# Designing an antibody Fv against a conserved protein from Sulfolobus acidocaldarius

Target sequence: MSIDKDFLLIQDMILAKTSIEKALLHVNSRNEKTVYSWVQRELSGFFRKYSKNKDLANDIIKIQECISKEDYICLKQQLLSTKKKIEDQIDLLYKSMYRRAS

Starting Fv, numbered sequentially along each of VH and VL: VH: EVQLVQSGAEVKKPGESLKISCKGSGYSLTDYFIGWVRQMPGEGLEWLGIILFNTGETKYSPSFQGQVTISVDKSINTAYLHWSSLKASDTAMYFCARDILYPLAPSSSKDWTAPWGQGTLVTVSS VL: EIQMTQSPSTLSASVGDRVTITCRASQSIVDQLAWYQQKPGKAPKLLIYKTSTLESGVPSRFSASGSGTEFTLTISGLQPDDFATYYCQQYFSLPRAFGQGTKVEIK

Here is the predicted structure of the unmutated complex.
């Protein structure tokens, strides 16, 4: 029963990570004039869903700032940083399951 | 090397109890989920359930809920699949396997593998 | 729970052929899809995880792609060792689920 909730949280974080990975594909494949609109479009759902999430809200603000400034290096670095944070959250969820008192 | 070693083949009669084992060799199973898979003769793979080795928490396939019990004995690094009353339709090959998850320990290329046990053939006939 | 539907059930092919196996999920599993090879009397062997990532030691003639609900496994230049049964498995949600299997037979 409790592992059901844990796996639902993990699913949610996998969806979040996938959104960031798709944005990184645009960064790596689109020309520098159109990449920002592609990333904005790709991440629009992610921004809406996680804008109030304490752990991701600041990352979202930073990504949006990089897009607004059309700063390619900022955008790529911030997307990679956000991906890493989500991966770390998934790892912490698994570790919390193993540390539960029996 | 990380391995899952299962107990030997069983020939049983309907109504008998049975507990088959899956022992971790080379590493502790503490940080892993262990899954059980059934394969009836000539058929495909069926997922039975998983257990979080450290806590004993389980999730079963709805099709098998209440028909088998998955458990662990942490002192001997072993997971079990248990029937209280076998049926002829329980005749199958049973595999244990580490579930596919993100790795939880620092990377060793060997720890990322998703090993399967060699299988335990259970035959239930009168 | 998520159902996995695999096609074809059986595939006859010759050494050197290109074969493609399809796996469909009843709802999105994102990229959390694995492919296994199983030979008679043996445990399944993991070939591919996360849709397209080859497990260590798996020959480069194996490839896979897909996302969401539709996934493919391709063997380019089939070898004698590749005659086996192949299964897809979703690991996005609980309960886990396997496809019904595709037996690749020699023509």
């Amino acid at each position: 029963m409790s592992i059901d909730k844990d796996f639902l949280l993990i699913q949610d974080m996998i969806l979040a990570k996938t959104s960031i990975e798709k944005a990184l594909l645009h960064v790596n494949s689109r020309n520098e004039k159109t990449v920002y609109s592609w990333v904005q479009r790709e991440l629009s759902g992610f921004f809406r869903k996680y804008s109030k999430n304490k752990d991701l809200a600041n990352d979202i603000i930073k990504i949006q700032e990089c897009i607004s400034k059309e700063d390619y290096i900022c955008l790529k670095q911030q997307l990679l940083s956000t991906k890493k944070k989500i991966e770390d959250q998934i790892d912490l969820l698994y570790k919390s399951m193993y540390r539960r008192a029996s | 090397e990380v391995q899952l070693v299962q107990s030997g083949a069983e020939v049983k009669k309907p109504g008998e109890s049975l507990k088959i084992s899956c022992k971790g060799s080379g590493y502790s199973l503490t940080d892993y989920f262990i899954g059980w898979v059934r394969q009836m003769p000539g058929e495909g793979l069926e997922w039975l359930g998983i257990i979080l080795f450290n806590t004993g928490e389980t999730k079963y396939s709805p099709s098998f809920q209440g028909q088998v019990t998955i458990s662990v004995d942490k002192s001997i690094n072993t997971a079990y699949l248990h029937w209280s009353s076998l049926k002829a339709s329980d005749t199958a090959m049973y595999f244990c396997a580490r579930d596919i998850l993100y790795p939880l320990a620092p990377s060793s290329s060997k720890d990322w593998t998703a090993p399967w046990g060699q299988g335990t053939l259970v035959t239930v006939s009168s | 729970e998520i159902q996995m539907t695999q096609s074809p059930s059986t595939l006859s092919a010759s050494v050197g052929d290109r074969v493609t196996i399809t796996c469909r999920a009843s709802q999105s599993i994102v990229d959390q899809l694995a492919w296994y090879q199983q030979k008679p009397g043996k445990a399944p062997k993991l070939l591919i995880y996360k849709t397209s990532t080859l497990e260590s030691g798996v020959p480069s003639r194996f490839s896979a792609s897909g996302s969401g609900t539709e996934f493919t496994l391709t063997i380019s230049g089939l070898q004698p060792d590749d005659f086996a049964t192949y299964y897809c498995q979703q690991y996005f949600s609980l309960p886990r689920a396997f496809g019904q299997g595709t037996k690749v037979e020699i023509k």

Every structure and outcome here is predicted by a model, not measured in an experiment.

## 1. What do VH D31A+L101G and VL V30A+F92L do to the starting design?

They are predicted to improve binding, and this variant becomes the baseline, the design that new mutations build on. In CDR-H3, VH Gly101 replaces packing against target Tyr94 with a backbone hydrogen bond to it. VH Ala31 gives up a hydrogen bond to target Tyr98, while VH Tyr102 switches its own from target Lys17 to Asp91.

In CDR-L1, VL Ala30 keeps target Thr18 but releases Ile14 and Leu15, which VL Leu92 in CDR-L3 still covers. Smaller side chains may let the loops settle closer, though no single mutation can take the credit.

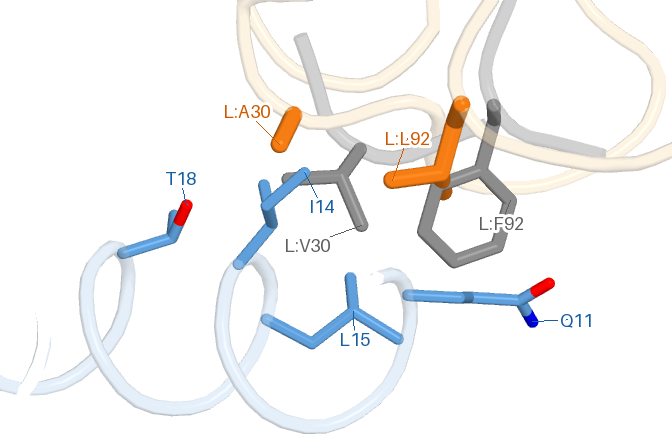
VL F92L and V30A beside target Gln11, Ile14, Leu15 and Thr18, with old side chains gray, new ones orange and target residues blue. In every panel, a dashed line is a polar contact in that particular model; the description keeps to bonds found in a majority of the models.

## 2. How does the baseline respond to VH A31D+Y102F+P106L and VL Q32F?

Predicted binding is severely impaired, so the baseline stays. The model cannot place this variant reliably, leaving only the old contacts as clues. Phenylalanine lacks the hydroxyl that VH Tyr102 could offer target Asp91, and VL Phe32 adds bulk where glutamine lay against target Ile14. Either might contribute.

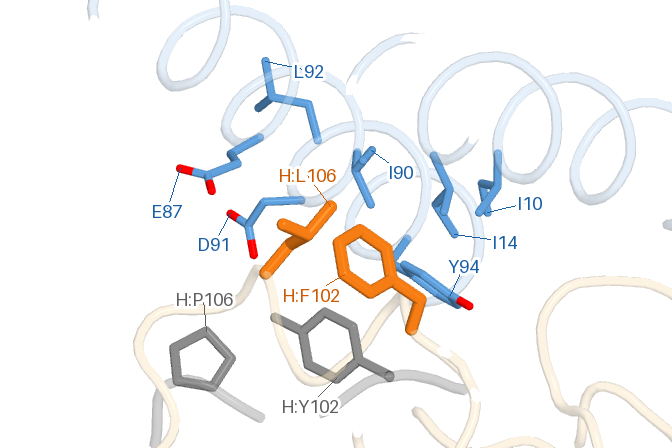
VH Y102F and P106L, laid onto the baseline's pose, near target Ile90, Asp91 and Tyr94.

## 3. What happens with VH F33L and VL I29V?

The pair is predicted to improve binding and is carried forward. In CDR-H1, VH Phe33 touched target Ile3, Phe7, Met97 and Tyr98; leucine keeps only Phe7 and Tyr98. VL position 29 makes no lasting contact either way. The contacts do not explain the gain, although a smaller hydrophobic side chain may fit more comfortably.

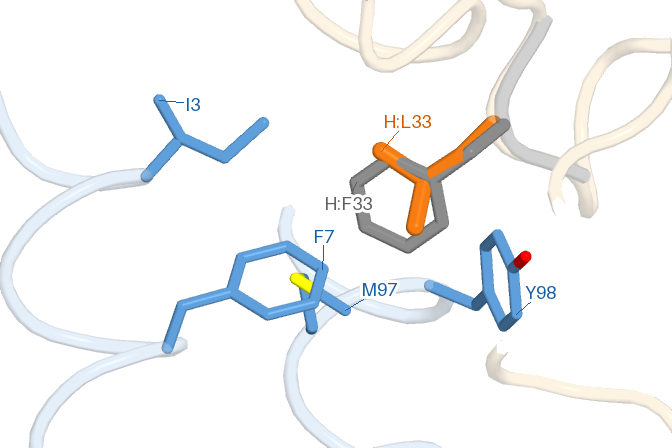
VH F33L among target Ile3, Phe7, Met97 and Tyr98.

## 4. Where do VH N54D+G101D+P106G and VL L94W lead?

They lead to a steep predicted loss of binding and are dropped. No trustworthy pose emerges. In CDR-H2, VH Asn54 had hydrogen-bonded to the backbone of target Tyr98 and Arg100, and an aspartate side chain cannot donate such bonds. VH Asp101 puts charge near target Tyr94, VH Gly106 replaces a proline that rested on target Asp91, and VL Trp94 may crowd target Phe7.

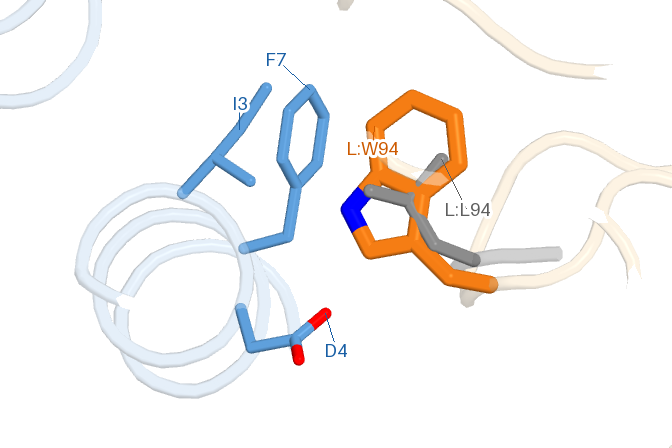
VL L94W, laid onto the baseline's pose, near target Ile3, Asp4 and Phe7.

## 5. What is the effect of VH L52K and VL D31A+L94G+R96N?

This set is predicted to impair binding badly, and the baseline holds. Again the pose is uncertain. VH Leu52 had nestled against target Met97 and Tyr98, and VL Leu94 against target Phe7. Lysine brings charge to the first greasy patch, and glycine leaves no side chain for the second. VL Asp31 and Arg96 had only grazed the target.

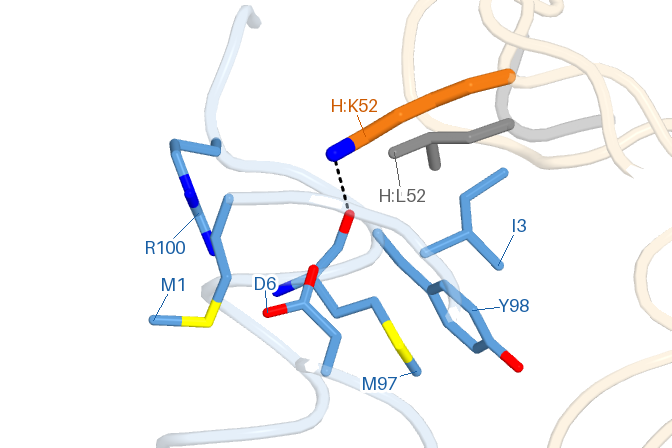
VH L52K near target Ile3, Met97, Tyr98 and Arg100.

## 6. How do VH Y32F and VL L94D fare?

Modelled binding falls sharply, so neither is kept. VH Phe32 lies against target Tyr98 as tyrosine did, but VL Asp94 nearly loses touch with target Phe7. A carboxylate is a poor partner for that ring, making L94D the likelier cause. Tryptophan, glycine and aspartate here have all accompanied large losses, though never alone.

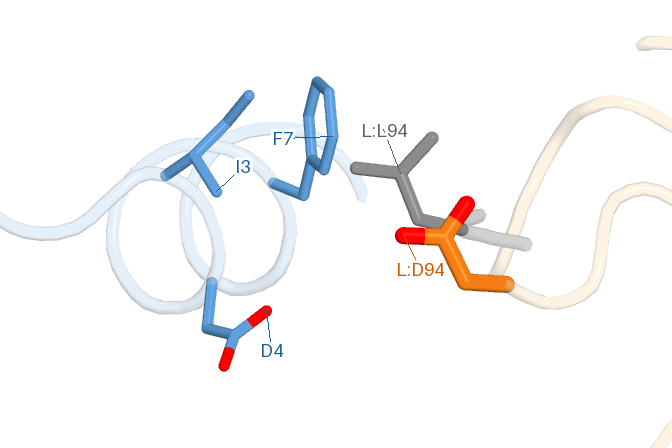
VL L94D beside target Ile3, Asp4 and Phe7.

## 7. What comes of VH T55N and VL Q32F?

Binding is predicted to be much weaker, and the baseline is unchanged. The variant has no dependable pose. VH Thr55 had leaned on target Arg100 and Ser102, and VL Gln32 on target Ile14. Q32F also appeared in variant 2, so its ring may fit poorly, but it has not been isolated.

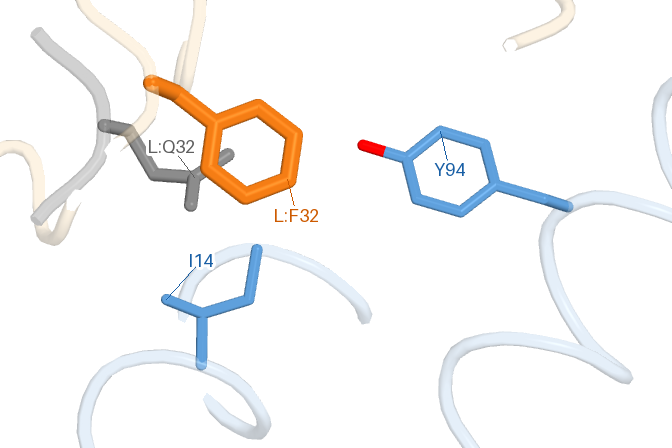
VL Q32F near target Ile14 and Tyr94.

## 8. What changes with VH N54G+Y102R?

Predicted binding improves, giving a new baseline. VH Arg102 stays against target Tyr94 and forms a salt bridge with Asp91; arginine's long stem and charged tip suit an aromatic ring beside an acid. VH Gly54 surrenders asparagine's hydrogen bonds and just brushes target Ala101.

The pose also shifts: VH Leu52 leaves target Met97 and Tyr98 and gains Ala101, while VH Leu104 reaches target Tyr94. The benefit could come from either mutation or both.

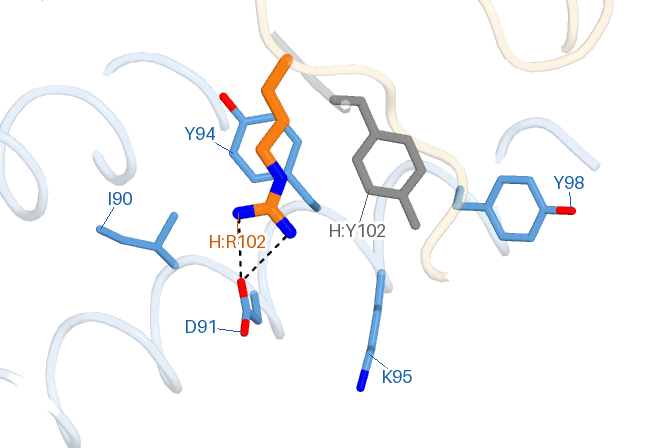
VH Y102R among target Ile90, Asp91, Tyr94, Lys95 and Tyr98.

## 9. What do VH I50L+E57R bring?

They are predicted to impair binding greatly and are set aside. VH position 50 hardly meets target Ile3 with either side chain. In CDR-H2, VH Arg57 gains backbone hydrogen bonds and a salt bridge to target Asp6, but places positive charge beside target Arg100, formerly glutamate's partner. That repulsion may outweigh the new bonds.

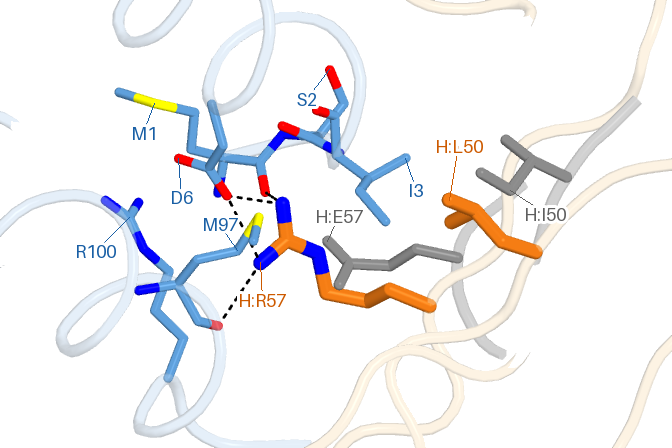
VH E57R and I50L near target Ser2, Ile3, Asp6 and Arg100.

## 10. How does the design take VH L52M and VL S28E?

Predicted binding is about the same, so the baseline remains. VH Met52, still hydrophobic, holds target Ile3 but lets go of Ala101. In CDR-L1, VL Glu28 reaches target Leu15 and pairs with Lys22. An exposed salt bridge may add little, or the two changes may cancel.

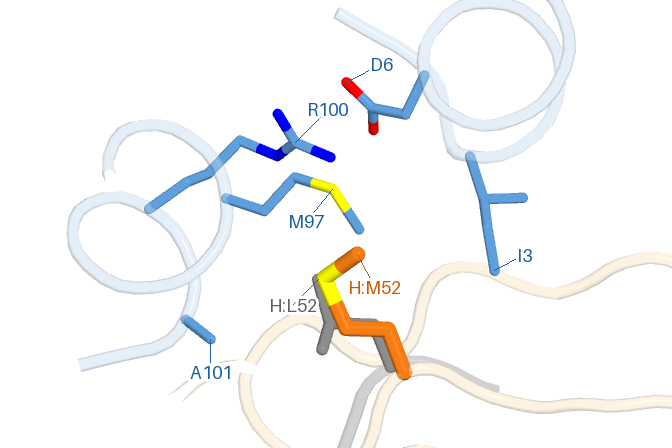
VH L52M near target Ile3, Met97 and Ala101.

## 11. What follows from VH G54L+T55D?

A large drop in binding is predicted, and the variant is discarded. VH Leu54 meets target Arg99 and Ala101, and VH Asp55 forms a salt bridge with target Arg100. However, the pose moves, and VH Leu52 loses target Ile3 and Ala101. Bulk in place of glycine may push CDR-H2 out of position.

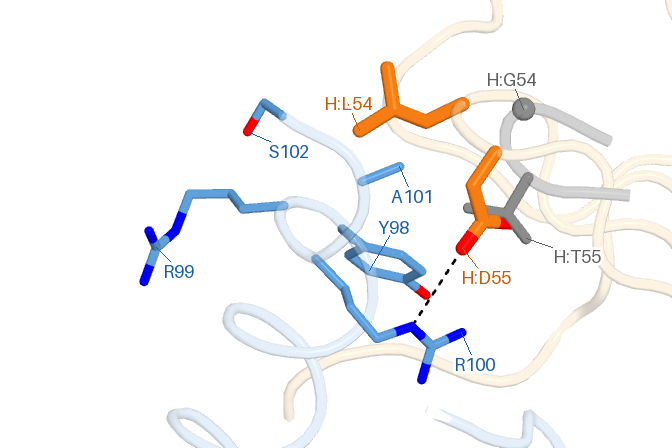
VH G54L and T55D beside target Arg99, Arg100 and Ala101.

## 12. What is the result of VH E57D+A105S?

The prediction hardly moves, and the baseline is retained. The shorter VH Asp57 loses the salt bridge to target Arg100 but stays against Ser2 and Ile3, hydrogen-bonding to the Ile3 backbone. In CDR-H3, VH Ser105 touches target Tyr98 as alanine did. The bridge thus looks dispensable, at least while position 57 stays acidic.

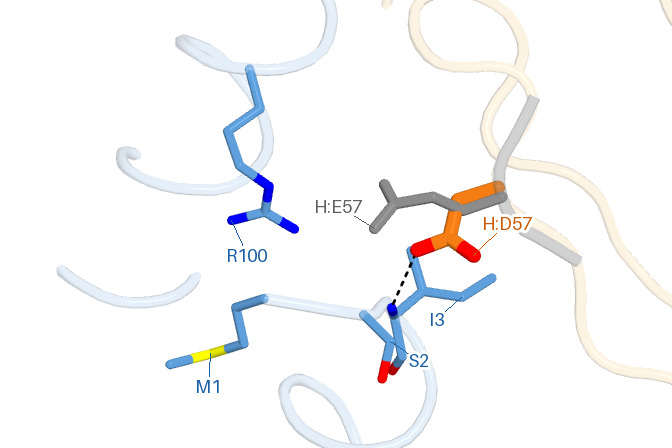
VH E57D near target Ser2, Ile3 and Arg100.

## 13. How do VH L52F+G54D turn out?

The pair is predicted to impair binding strongly and goes no further. VH Phe52 trades target Ile3 and Ala101 for Met97 and Arg100, while VH Asp54 sits against target Ala101. The pose shifts, and VH Thr55 loses target Arg100 and Ala101. As in variant 11, larger side chains seem to displace this loop.

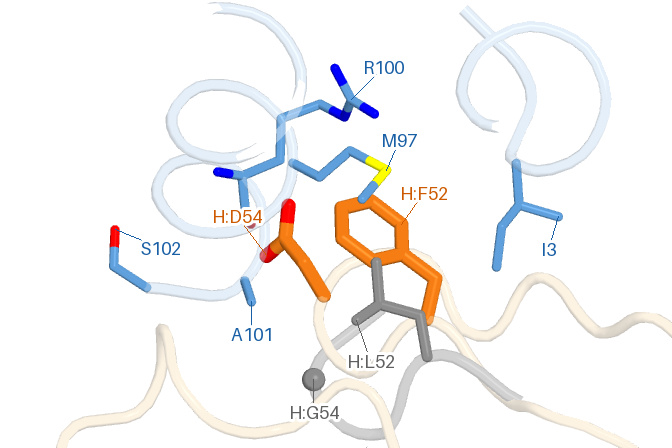
VH L52F and G54D near target Ile3, Met97, Arg100 and Ala101.

## 14. What about VH R102Y+T113K and VL V29I+L92F?

These are predicted to impair binding, so the baseline stands. VH Tyr102 spreads over target Asp91, Tyr94, Lys95 and Tyr98, but the salt bridge is gone, as is the packing of VH Leu104 on target Tyr94 and Met97. VL Phe92 keeps leucine's partners and adds a backbone hydrogen bond to target Gln11. VH Lys113 and VL Ile29 make no steady contact. The loss supports arginine at VH 102 without proving its role.

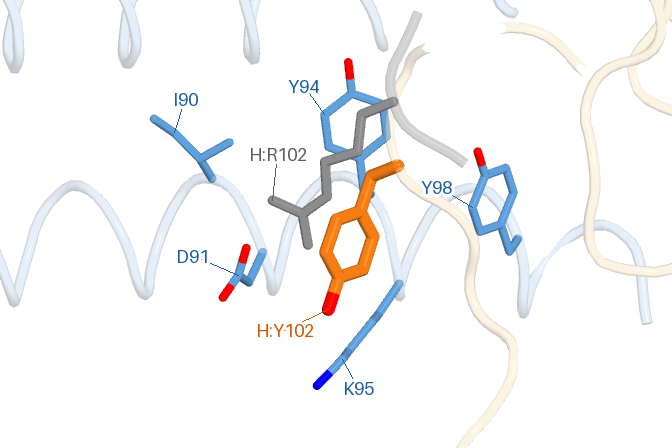
VH R102Y among target Asp91, Tyr94, Lys95 and Tyr98.

## 15. What happens with VH L52E and VL S93Y?

Predicted binding suffers heavily, and both are rejected. VH Glu52 pairs with target Arg100 but abandons Ile3 and approaches the like-charged Asp6. In CDR-L3, VL Tyr93 touches target Gln11 without serine's hydrogen bond, and VH Arg102 loses its bridge to target Asp91. Both charges tried at VH 52 have accompanied large losses, suggesting a hydrophobic site.

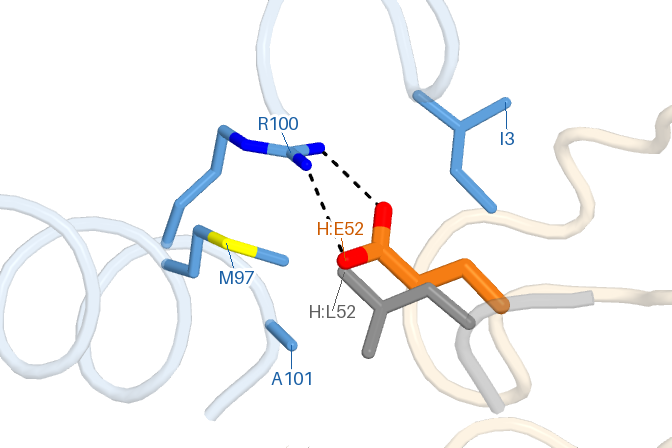
VH L52E near target Ile3, Met97, Arg100 and Ala101.

## The best design and what the target favors

Variant 8 is the best overall, with a confidently modelled interface and far better predicted binding than the start. It carries VH D31A+F33L+N54G+L101G+Y102R and VL I29V+V30A+F92L.

Final sequence: VH: EVQLVQSGAEVKKPGESLKISCKGSGYSLTAYLIGWVRQMPGEGLEWLGIILFGTGETKYSPSFQGQVTISVDKSINTAYLHWSSLKASDTAMYFCARDIGRPLAPSSSKDWTAPWGQGTLVTVSS VL: EIQMTQSPSTLSASVGDRVTITCRASQSVADQLAWYQQKPGKAPKLLIYKTSTLESGVPSRFSASGSGTEFTLTISGLQPDDFATYYCQQYLSLPRAFGQGTKVEIK

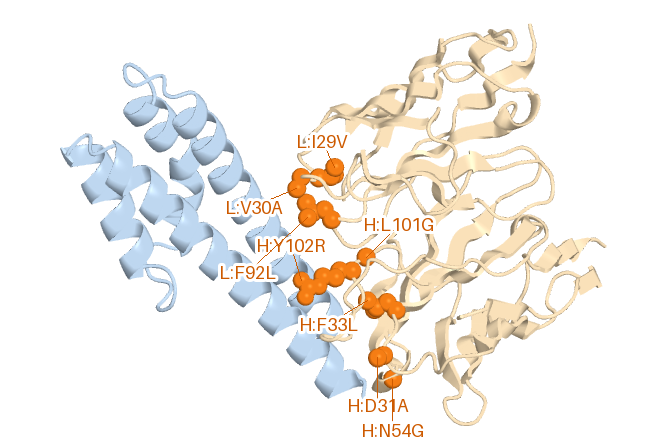
The final complex, with the target pale blue, the binder pale orange and side chains that differ from the start as orange spheres.

The predictions favor medium-sized hydrophobic side chains against the target's helices: leucine at VH 33 and VL 94 for target Phe7, at VL 92 for target Ile14 and Leu15, and at VH 104 for target Tyr94, Met97 and Tyr98. VH 52, facing target Ile3, appears to suit leucine or methionine.

Around that core, they favor arginine at VH 102 for target Asp91, an acid at VH 57 near target Ser2 and Arg100, and glycine at VH 54 and 101. The best design also retains VH Thr55 against target Arg100 and Ala101, VH Lys59 paired with target Asp4, VL Gln32 on target Ile14, and VL Ser93 bonded to target Gln11.

Since mutations always came in groups, the cautions are inferences: avoid charge at VH 52 or VL 94, a positive VH 57, and added bulk at VH 52, VH 54 or VL 32. A new salt bridge alone is no sign of better predicted binding, especially when the surrounding packing is disturbed.